Scientist: The target is a flavodoxin, a small electron-carrying protein, from Inconstantimicrobium porci. The binder is a nanobody, and both chains are numbered sequentially.

Target: MRCHMKKICIIYWSCGGAVETLAKEMKKTAESLGESVLMKNVQDAEMVDVSDAEVIVLGSPSMNDGMIEQYDMEPFVDNLKNLKNKDKQVILYGTCAFSEDDFLDVWEKRLTDYGFNVVGKIAIKDSGSEEEIRMCRNIIGENC

Starting nanobody: EVQLVESGGGLVQAGGSLRLSCVASGITISNQILAWYRQPPGNERDWVATIKPSGTRSADSVKGRFTVSRDNAKNTLYLQMNSLEPEDTATYYCWDLYYDIWGQGTLVTVSS

Predicted structure:
């Protein structure tokens, strides 16, 4: 058993864009409120990182076909269906590819079908505007 | 313009009590996540306590001695500090999470 389990785990896919910027903002916010946070690019993430946390934040851009990033994030999310302990709060976020992009709603339904409790979704439509940053701070603060 | 103004600091003897106030303007605090921080002389700013619509949480160092609360009618956040120790000497700041804004601070000095 690990004695310094992180309460919050932020796992994202990004090439240095808004998804990563907002991950950093949420990490900073949670830490300022006295919580422990693990933040990893999905390429470095493991199932134990999710298993050991109480709050899971997953971030991905929407690809032009309305799906999450397919090479690294998709296989990671697919593997979440096999997680034993799903008594966790999940927050989803990411950048929309077009104005009516519902990829977070699709992602939410998928994770809900897996048995997770999705407690928030933040669709980034303005490249991480001040209001979008505030929304991210607020959702993470609510789950600390 | 969103503004937070702390007051109620001062000199108090160890074992004493103080109540700090943080008056907000430009926002309604009833549904905000708000926190108290403190900065001891020569040290970094440390988290003290958070109030959310769902409840409150406090740092272990002040748990049981400090209570955060709000009065929605006065748009004011409070920090009730009891059983004060010299180690509680610091400038105390309130913070609004959503807007990421800070008050100017109020100094609390606890003498032994």
């Amino acid at each position: 058993m690990r004695c310094h389990m992180k309460k919050i785990c932020i796992i994202y896919w990004s090439c240095g864009g808004a998804v990563e910027t907002l991950a950093k903002e949420m990490k900073k916010t949670a830490e300022s409120l006295g919580e422990s946070v693990l933040m990893k690019n999905v390429q470095d993430a493991e199932m134990v990182d999710v298993s050991d946390a109480e709050v899971i934040v997953l971030g991905s851009p929407s690809m032009n076909d309305g799906m999450i990033e397919q090479y690294d994030m998709e296989p990671f999310v697919d593997n979440l269906k096999n997680l034993k302990n799903k008594d966790k709060q999940v927050i989803l976020y990411g950048t929309c590819a077009f104005s009516e992009d519902d990829f977070l709603d699709v992602w939410e339904k998928r994770l809900t079908d897996y048995g997770f409790n999705v407690v928030g979704k933040i669709a980034i439509k303005d490249s991480g505007s001040e209001e979008e940053i505030r929304m991210c701070r607020n959702i993470i603060g609510e789950n600390c | 313009e969103v503004q937070l103004v702390e007051s109620g600091g001062g000199l108090v003897q160890a074992g004493g009590s103080l109540r700090l106030s943080c008056v907000a303007s430009g926002i309604t605090i009833s549904n905000q996540i708000l926190a108290w921080y403190r900065q001891p002389p020569g040290n970094e700013r440390d988290w003290v306590a958070t109030i959310k619509p769902s409840g409150t949480r406090s740092a272990d160092s002040v748990k049981g001695r400090f209570t955060v609360s709000r009065d929605n009618a006065k748009n004011t956040l409070y920090l009730q500090m009891n059983s004060l120790e010299p180690e509680d000497t610091a400038t105390y700041y309130c913070w609004d999470l959503y807007y990421d804004i800070w008050g100017q601070g109020t100094l609390v000095t606890v003498s032994s």

Where is the site?

Colleague: It spans two target helices, one bearing Ser32 and Leu33, the other Arg134, Arg137 and Glu142, plus loop residues such as Glu35. Every structure and outcome we discuss comes from computation, with nothing measured experimentally.

Scientist: What happens with S58T and D100W?

Colleague: Binder Ser58, in CDR2, has no lasting target contact, while Asp100, in CDR3, rests against target Arg137 near the like-charged Glu25. The pair is predicted to boost binding and becomes the parent sequence, on which further substitutions build. Thr58 makes no steady contact either, but Trp100 covers target Lys28, Thr29, Ser32 and Arg137. More buried surface and less repulsion probably help, though the substitutions are not separated here.

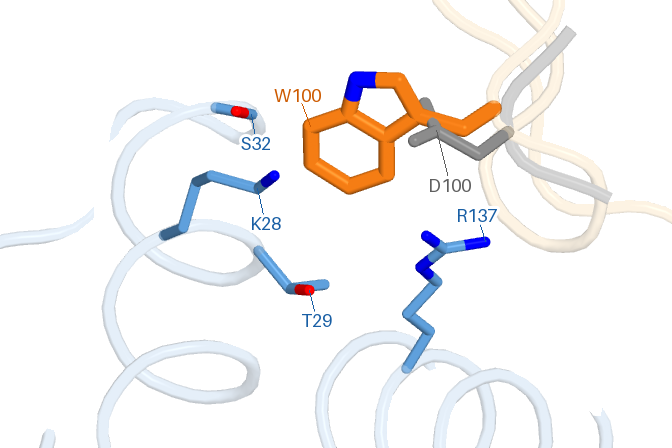
D100W beside target Lys28, Thr29, Ser32 and Arg137, with the old side chain gray, the new one orange and target residues blue. Here and below, any dashes link polar atoms that lie close in one sampled model; the text follows the consensus of the predictions, so the two can differ.

Scientist: And L97H with W100L?

Colleague: Binder Leu97, in CDR3, touches target Thr29, Leu33 and Arg137, and Trp100 has the contacts just described. Computed binding goes down sharply, so the parent sequence stays. No reliable pose emerges. A polar ring may suit the Leu33 patch poorly, or leucine may cover too little at 100.

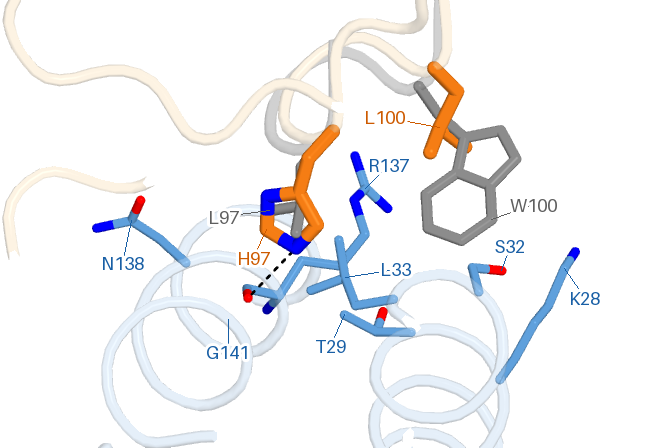
L97H and W100L near target Lys28, Thr29, Ser32, Leu33 and Arg137.

Scientist: What about L97V alone?

Colleague: This shortens the side chain lying on target Thr29, Leu33 and Arg137. It is predicted to be advantageous and joins the parent sequence. Val97 keeps Leu33 and Arg137. Binder Ile33 now reaches target Asn138, while binder Lys52 packs against target Glu142 and binder Ser54 hydrogen-bonds to it. The smaller residue may let the neighboring loops settle closer.

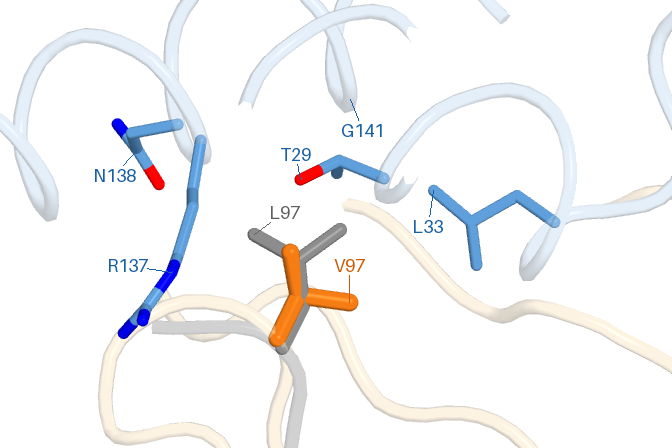
L97V among target Thr29, Leu33, Arg137, Asn138 and Gly141.

Scientist: How does the mutant with K52H and Y98Q fare?

Colleague: Binder Lys52, in CDR2, lies against target Glu142 and hydrogen-bonds to its backbone. Binder Tyr98, in CDR3, touches target Arg134 and Asn138 and bonds to the Arg137 backbone. The pair is predicted to diminish binding greatly and is dropped. The nanobody adopts another pose, with His52 at target Trp13, Met63, Glu69 and Tyr71, and Gln98 at Trp13 and Ala18. Either substitution could have loosened the original grip.

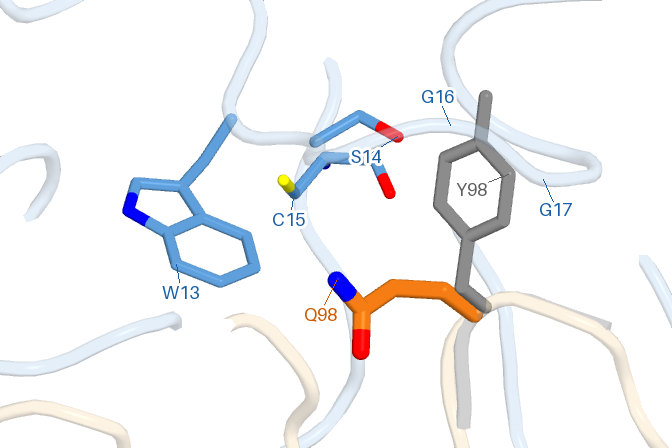
Y98Q near target Trp13, Ser14 and Cys15, with the two binders superimposed.

Scientist: What does R57H do?

Colleague: Binder Arg57, in CDR2, forms a salt bridge with target Glu35 and hydrogen-bonds to the backbones of Leu33 and Cys144. Computed binding goes down, so arginine stays. His57 only grazes target Lys7, Glu35 and Cys144. Shorter and mostly neutral, histidine presumably cannot supply the same reach and charge.

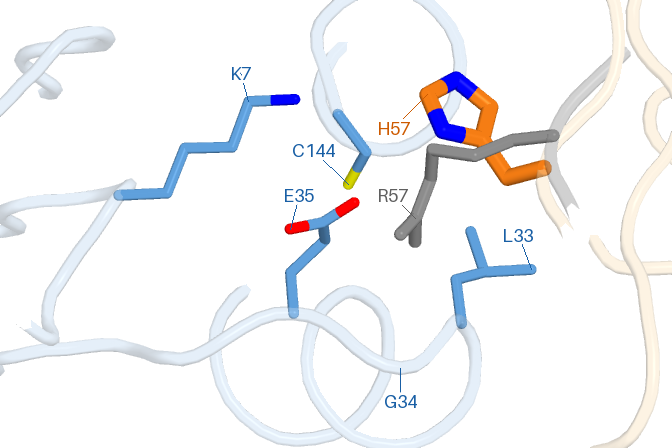
R57H beside target Lys7, Leu33, Gly34, Glu35 and Cys144.

Scientist: Suppose CDR1 takes I33F and A35W.

Colleague: Binder Ile33 sits against target Asn138, Gly141 and Glu142, and binder Ala35 just brushes target Leu33. The combination is predicted to be severely damaging and is set aside. The mutant has no dependable pose. Two aromatic rings may overcrowd the space, though neither can be blamed individually.

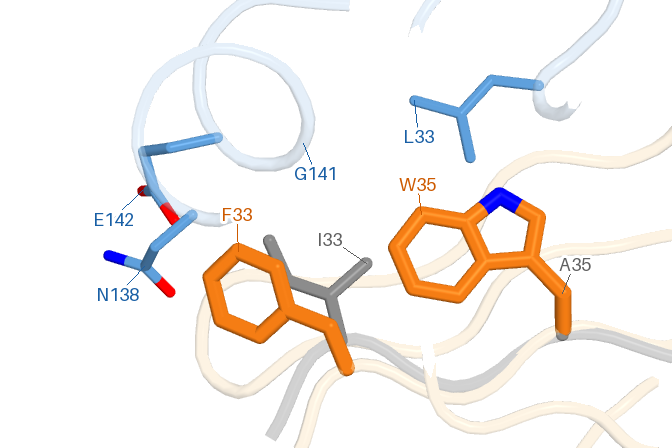
I33F and A35W near target Leu33, Asn138, Gly141 and Glu142.

Scientist: And R57Q together with V97Y?

Colleague: Binder Arg57 holds target Glu35 and nearby backbone, while Val97 meets target Leu33 and Arg137. Computed binding goes down steeply, leaving the parent sequence unchanged. The placement becomes uncertain. Glutamine cannot form the salt bridge, and tyrosine may be too large where valine fits.

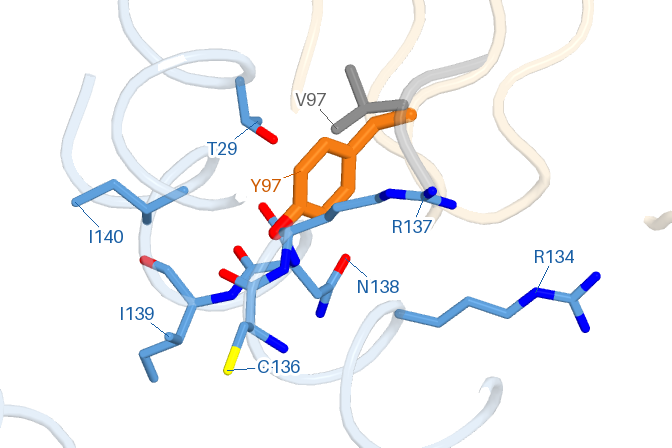
V97Y, overlaid on the parent pose, near target Thr29, Arg134, Arg137 and Asn138.

Scientist: What comes of A35I and Y98L?

Colleague: Binder Ala35 hardly reaches target Leu33, and Tyr98 lies along target Arg134 and Asn138, bonding to the Arg137 backbone. This mutant is predicted to diminish binding substantially and is not kept. Ile35 does pack against target Leu33, and Leu98 keeps the backbone bond but loses Arg134. Binder framework residues Tyr37 and Trp47 lose their packing on target Ser32 and Leu33, respectively. Added bulk at 35 may wedge the surfaces apart, though Leu98 could contribute.

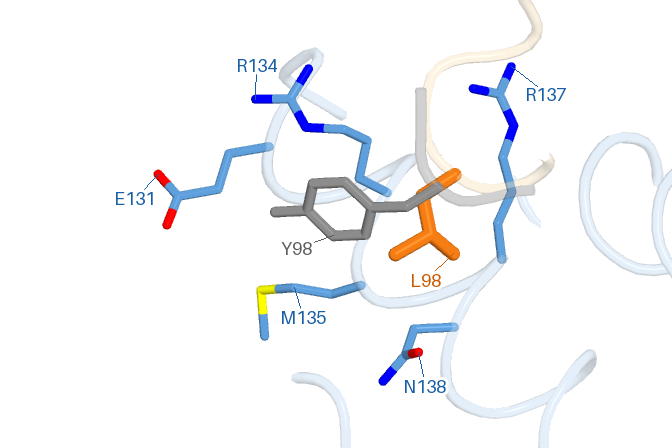
Y98L beside target Glu131, Arg134, Arg137 and Asn138.

Scientist: What if V97L and W100D restore the starting residues?

Colleague: Binder Val97 touches target Leu33 and Arg137, and Trp100 covers Lys28, Thr29 and Arg137. The reversal is predicted to be damaging, so both stay. Leu97 regains target Thr29, but Asp100 scarcely meets Arg137, and the contacts Ile33, Lys52 and Ser54 of the binder gained with valine disappear. Thr58 is still present, so it evidently cannot make up for these losses.

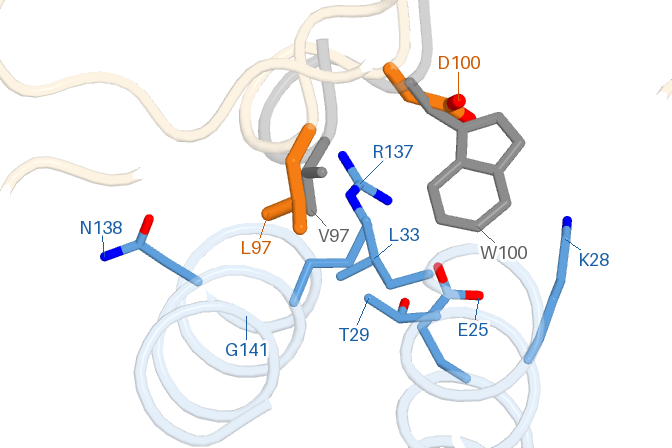
V97L and W100D near target Glu25, Lys28, Thr29, Leu33 and Arg137.

Scientist: How about V97Y with Y99E?

Colleague: In the binder's CDR3, Val97 contacts target Leu33 and Arg137, and Tyr99 leans on Arg134. Computed binding goes down a long way, and the mutant is discarded. It has no trustworthy pose. Both Tyr97 mutants behave this way, which suggests crowding, but each carries a second substitution.

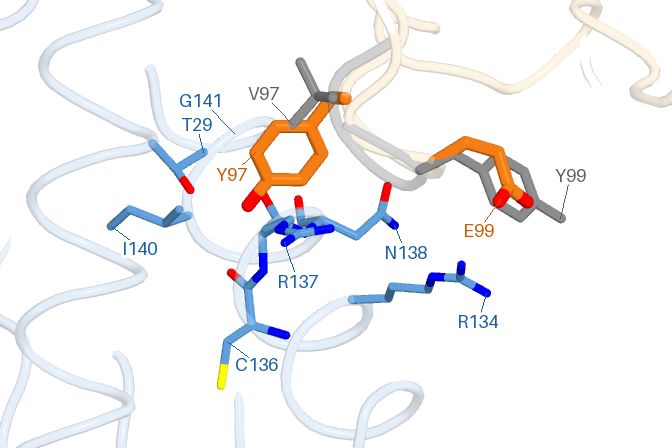
V97Y and Y99E, overlaid on the parent pose, near target Thr29, Arg134, Arg137 and Asn138.

Scientist: And A35Y with S54R?

Colleague: Binder Ala35 skims target Leu33, and Ser54, in CDR2, hydrogen-bonds to target Glu142. These are predicted to be very damaging, so the parent sequence stands. No clear pose remains. Arginine might seem a natural partner for Glu142, but its length, or another large residue at 35, may prevent a close approach.

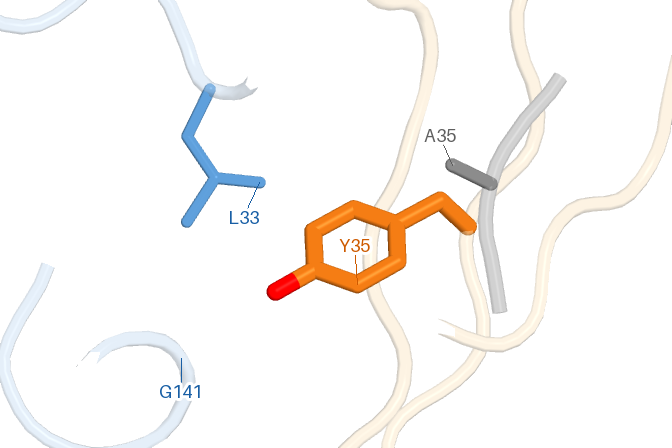
A35Y near target Leu33 and Gly141.

Scientist: What do W95F and Y98E do?

Colleague: Binder Trp95, in CDR3, rests on target Ser32 and Leu33, and Tyr98 contacts Arg134, Asn138 and the Arg137 backbone. Computed binding goes up, and both enter the parent sequence. Phe95 has no steady target contact. Glu98 keeps tyrosine's contacts and adds a hydrogen bond to target Asn138, while binder Ser54 gains a backbone bond to target Glu142. A negative charge plausibly suits the nearby arginines, although no salt bridge appears and neither substitution is isolated.

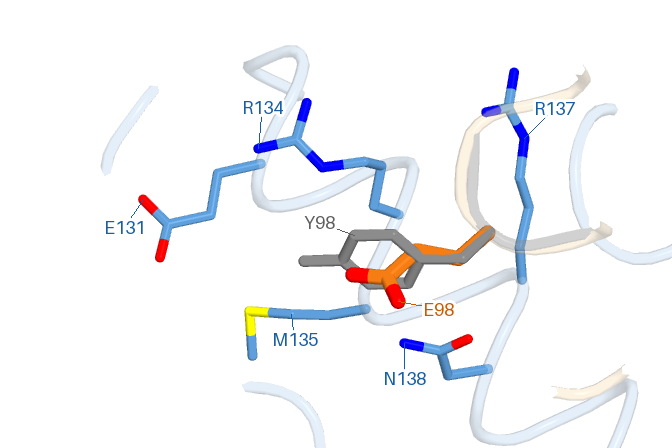
Y98E beside target Glu131, Arg134, Arg137 and Asn138.

Scientist: What about S54V and R57E?

Colleague: Binder Ser54 hydrogen-bonds to target Glu142, and Arg57 pairs with target Glu35 while bonding to the Leu33 and Gly34 backbone. Together they are predicted to diminish binding drastically, and neither is retained. The pose is unresolved. Valine lacks serine's hydroxyl, and glutamate would likely repel Glu35.

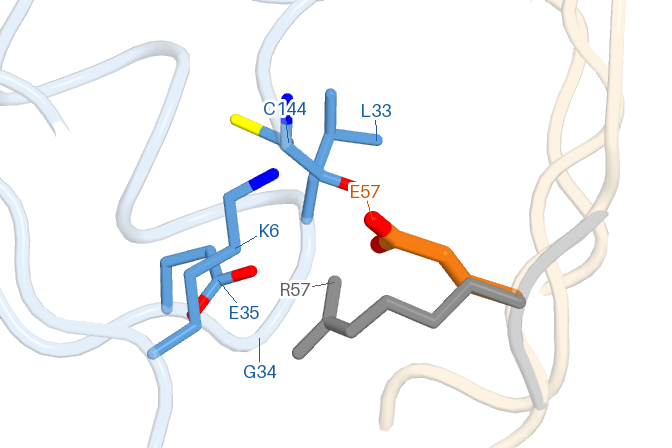
R57E, overlaid on the parent pose, near target Leu33, Gly34, Glu35 and Cys144.

Scientist: And R57D by itself?

Colleague: It replaces the same binder arginine, the partner of target Glu35 and the adjacent backbone. Computed binding goes down heavily, so Arg57 remains. Again no pose is convincing. An acid here is enough on its own, probably because it faces a like charge and cannot donate arginine's hydrogen bonds.

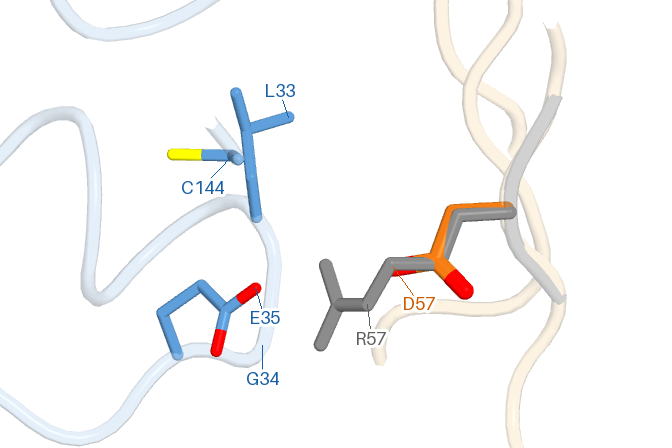
R57D, overlaid on the parent pose, near target Leu33, Gly34, Glu35 and Cys144.

Scientist: What is the effect of I33T?

Colleague: Binder Ile33 packs against target Asn138, Gly141 and Glu142. The substitution is predicted to be highly damaging and is left out. Thr33 touches target Leu33 and Gly141 and hydrogen-bonds to the Gly141 backbone, but binder Lys52 and Ser54 lose their backbone bonds with target Glu142. Isoleucine's nonpolar shape seems to position CDR2, and one new bond does not compensate.

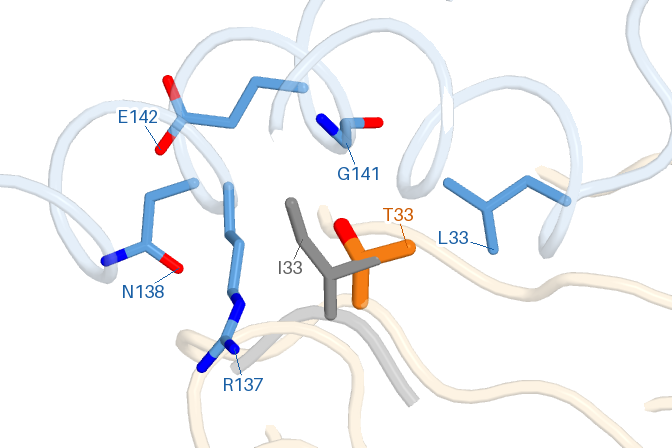
I33T among target Leu33, Asn138, Gly141 and Glu142.

Scientist: How do V97L and W100D behave alongside Phe95 and Glu98?

Colleague: Here binder Val97 meets target Leu33 and Arg137, and Trp100 spans Lys28, Thr29, Ser32 and Arg137. The pair is again predicted to diminish binding and is not adopted. Leu97 adds target Thr29, but Asp100 makes only glancing contact with Arg137, and binder Ser54 loses its bonds to target Glu142. Lost coverage and a shifted CDR2 are plausible causes.

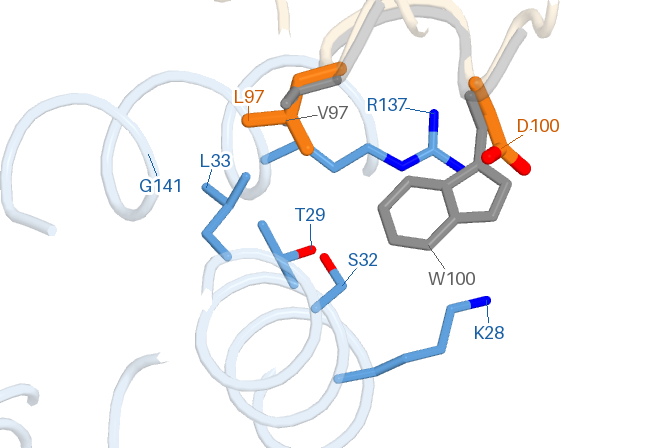
V97L and W100D near target Lys28, Thr29, Ser32, Leu33 and Arg137.

Scientist: Which design comes out best overall?

Colleague: The one carrying S58T, W95F, L97V, Y98E and D100W. It is predicted to bind far better than the starting nanobody, with a confidently modelled interface.

Final nanobody: EVQLVESGGGLVQAGGSLRLSCVASGITISNQILAWYRQPPGNERDWVATIKPSGTRTADSVKGRFTVSRDNAKNTLYLQMNSLEPEDTATYYCFDVEYWIWGQGTLVTVSS

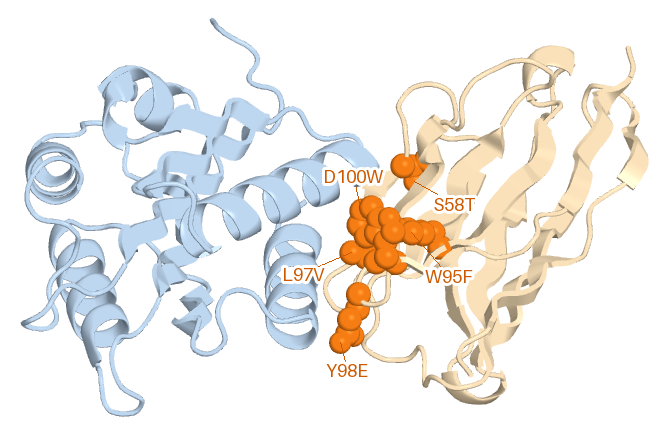
The whole final complex, with the target pale blue, the binder pale orange and side chains that differ from the start as orange spheres.

Scientist: So what does this target want from a binder?

Colleague: The predictions favor compact nonpolar residues at the center: binder Val97 against target Leu33 and Arg137, and binder Ile33 against Asn138, Gly141 and Glu142. They favor a long, positive Arg57 facing target Glu35, and hydrogen bonds from binder Lys52 and Ser54 to target Glu142. Binder Tyr37 and Trp47 cover target Ser32 to Gly34 and are never varied. On evidence from paired substitutions, a broad aromatic at binder position 100 suits the helix around target Lys28, and Glu98 suits the patch at target Arg134 and Asn138.

They disfavor histidine or an acid at binder position 57, and threonine at 33. Large rings at binder positions 33 and 97, and extra bulk at 35, also look unfavorable, although those appear only alongside other substitutions.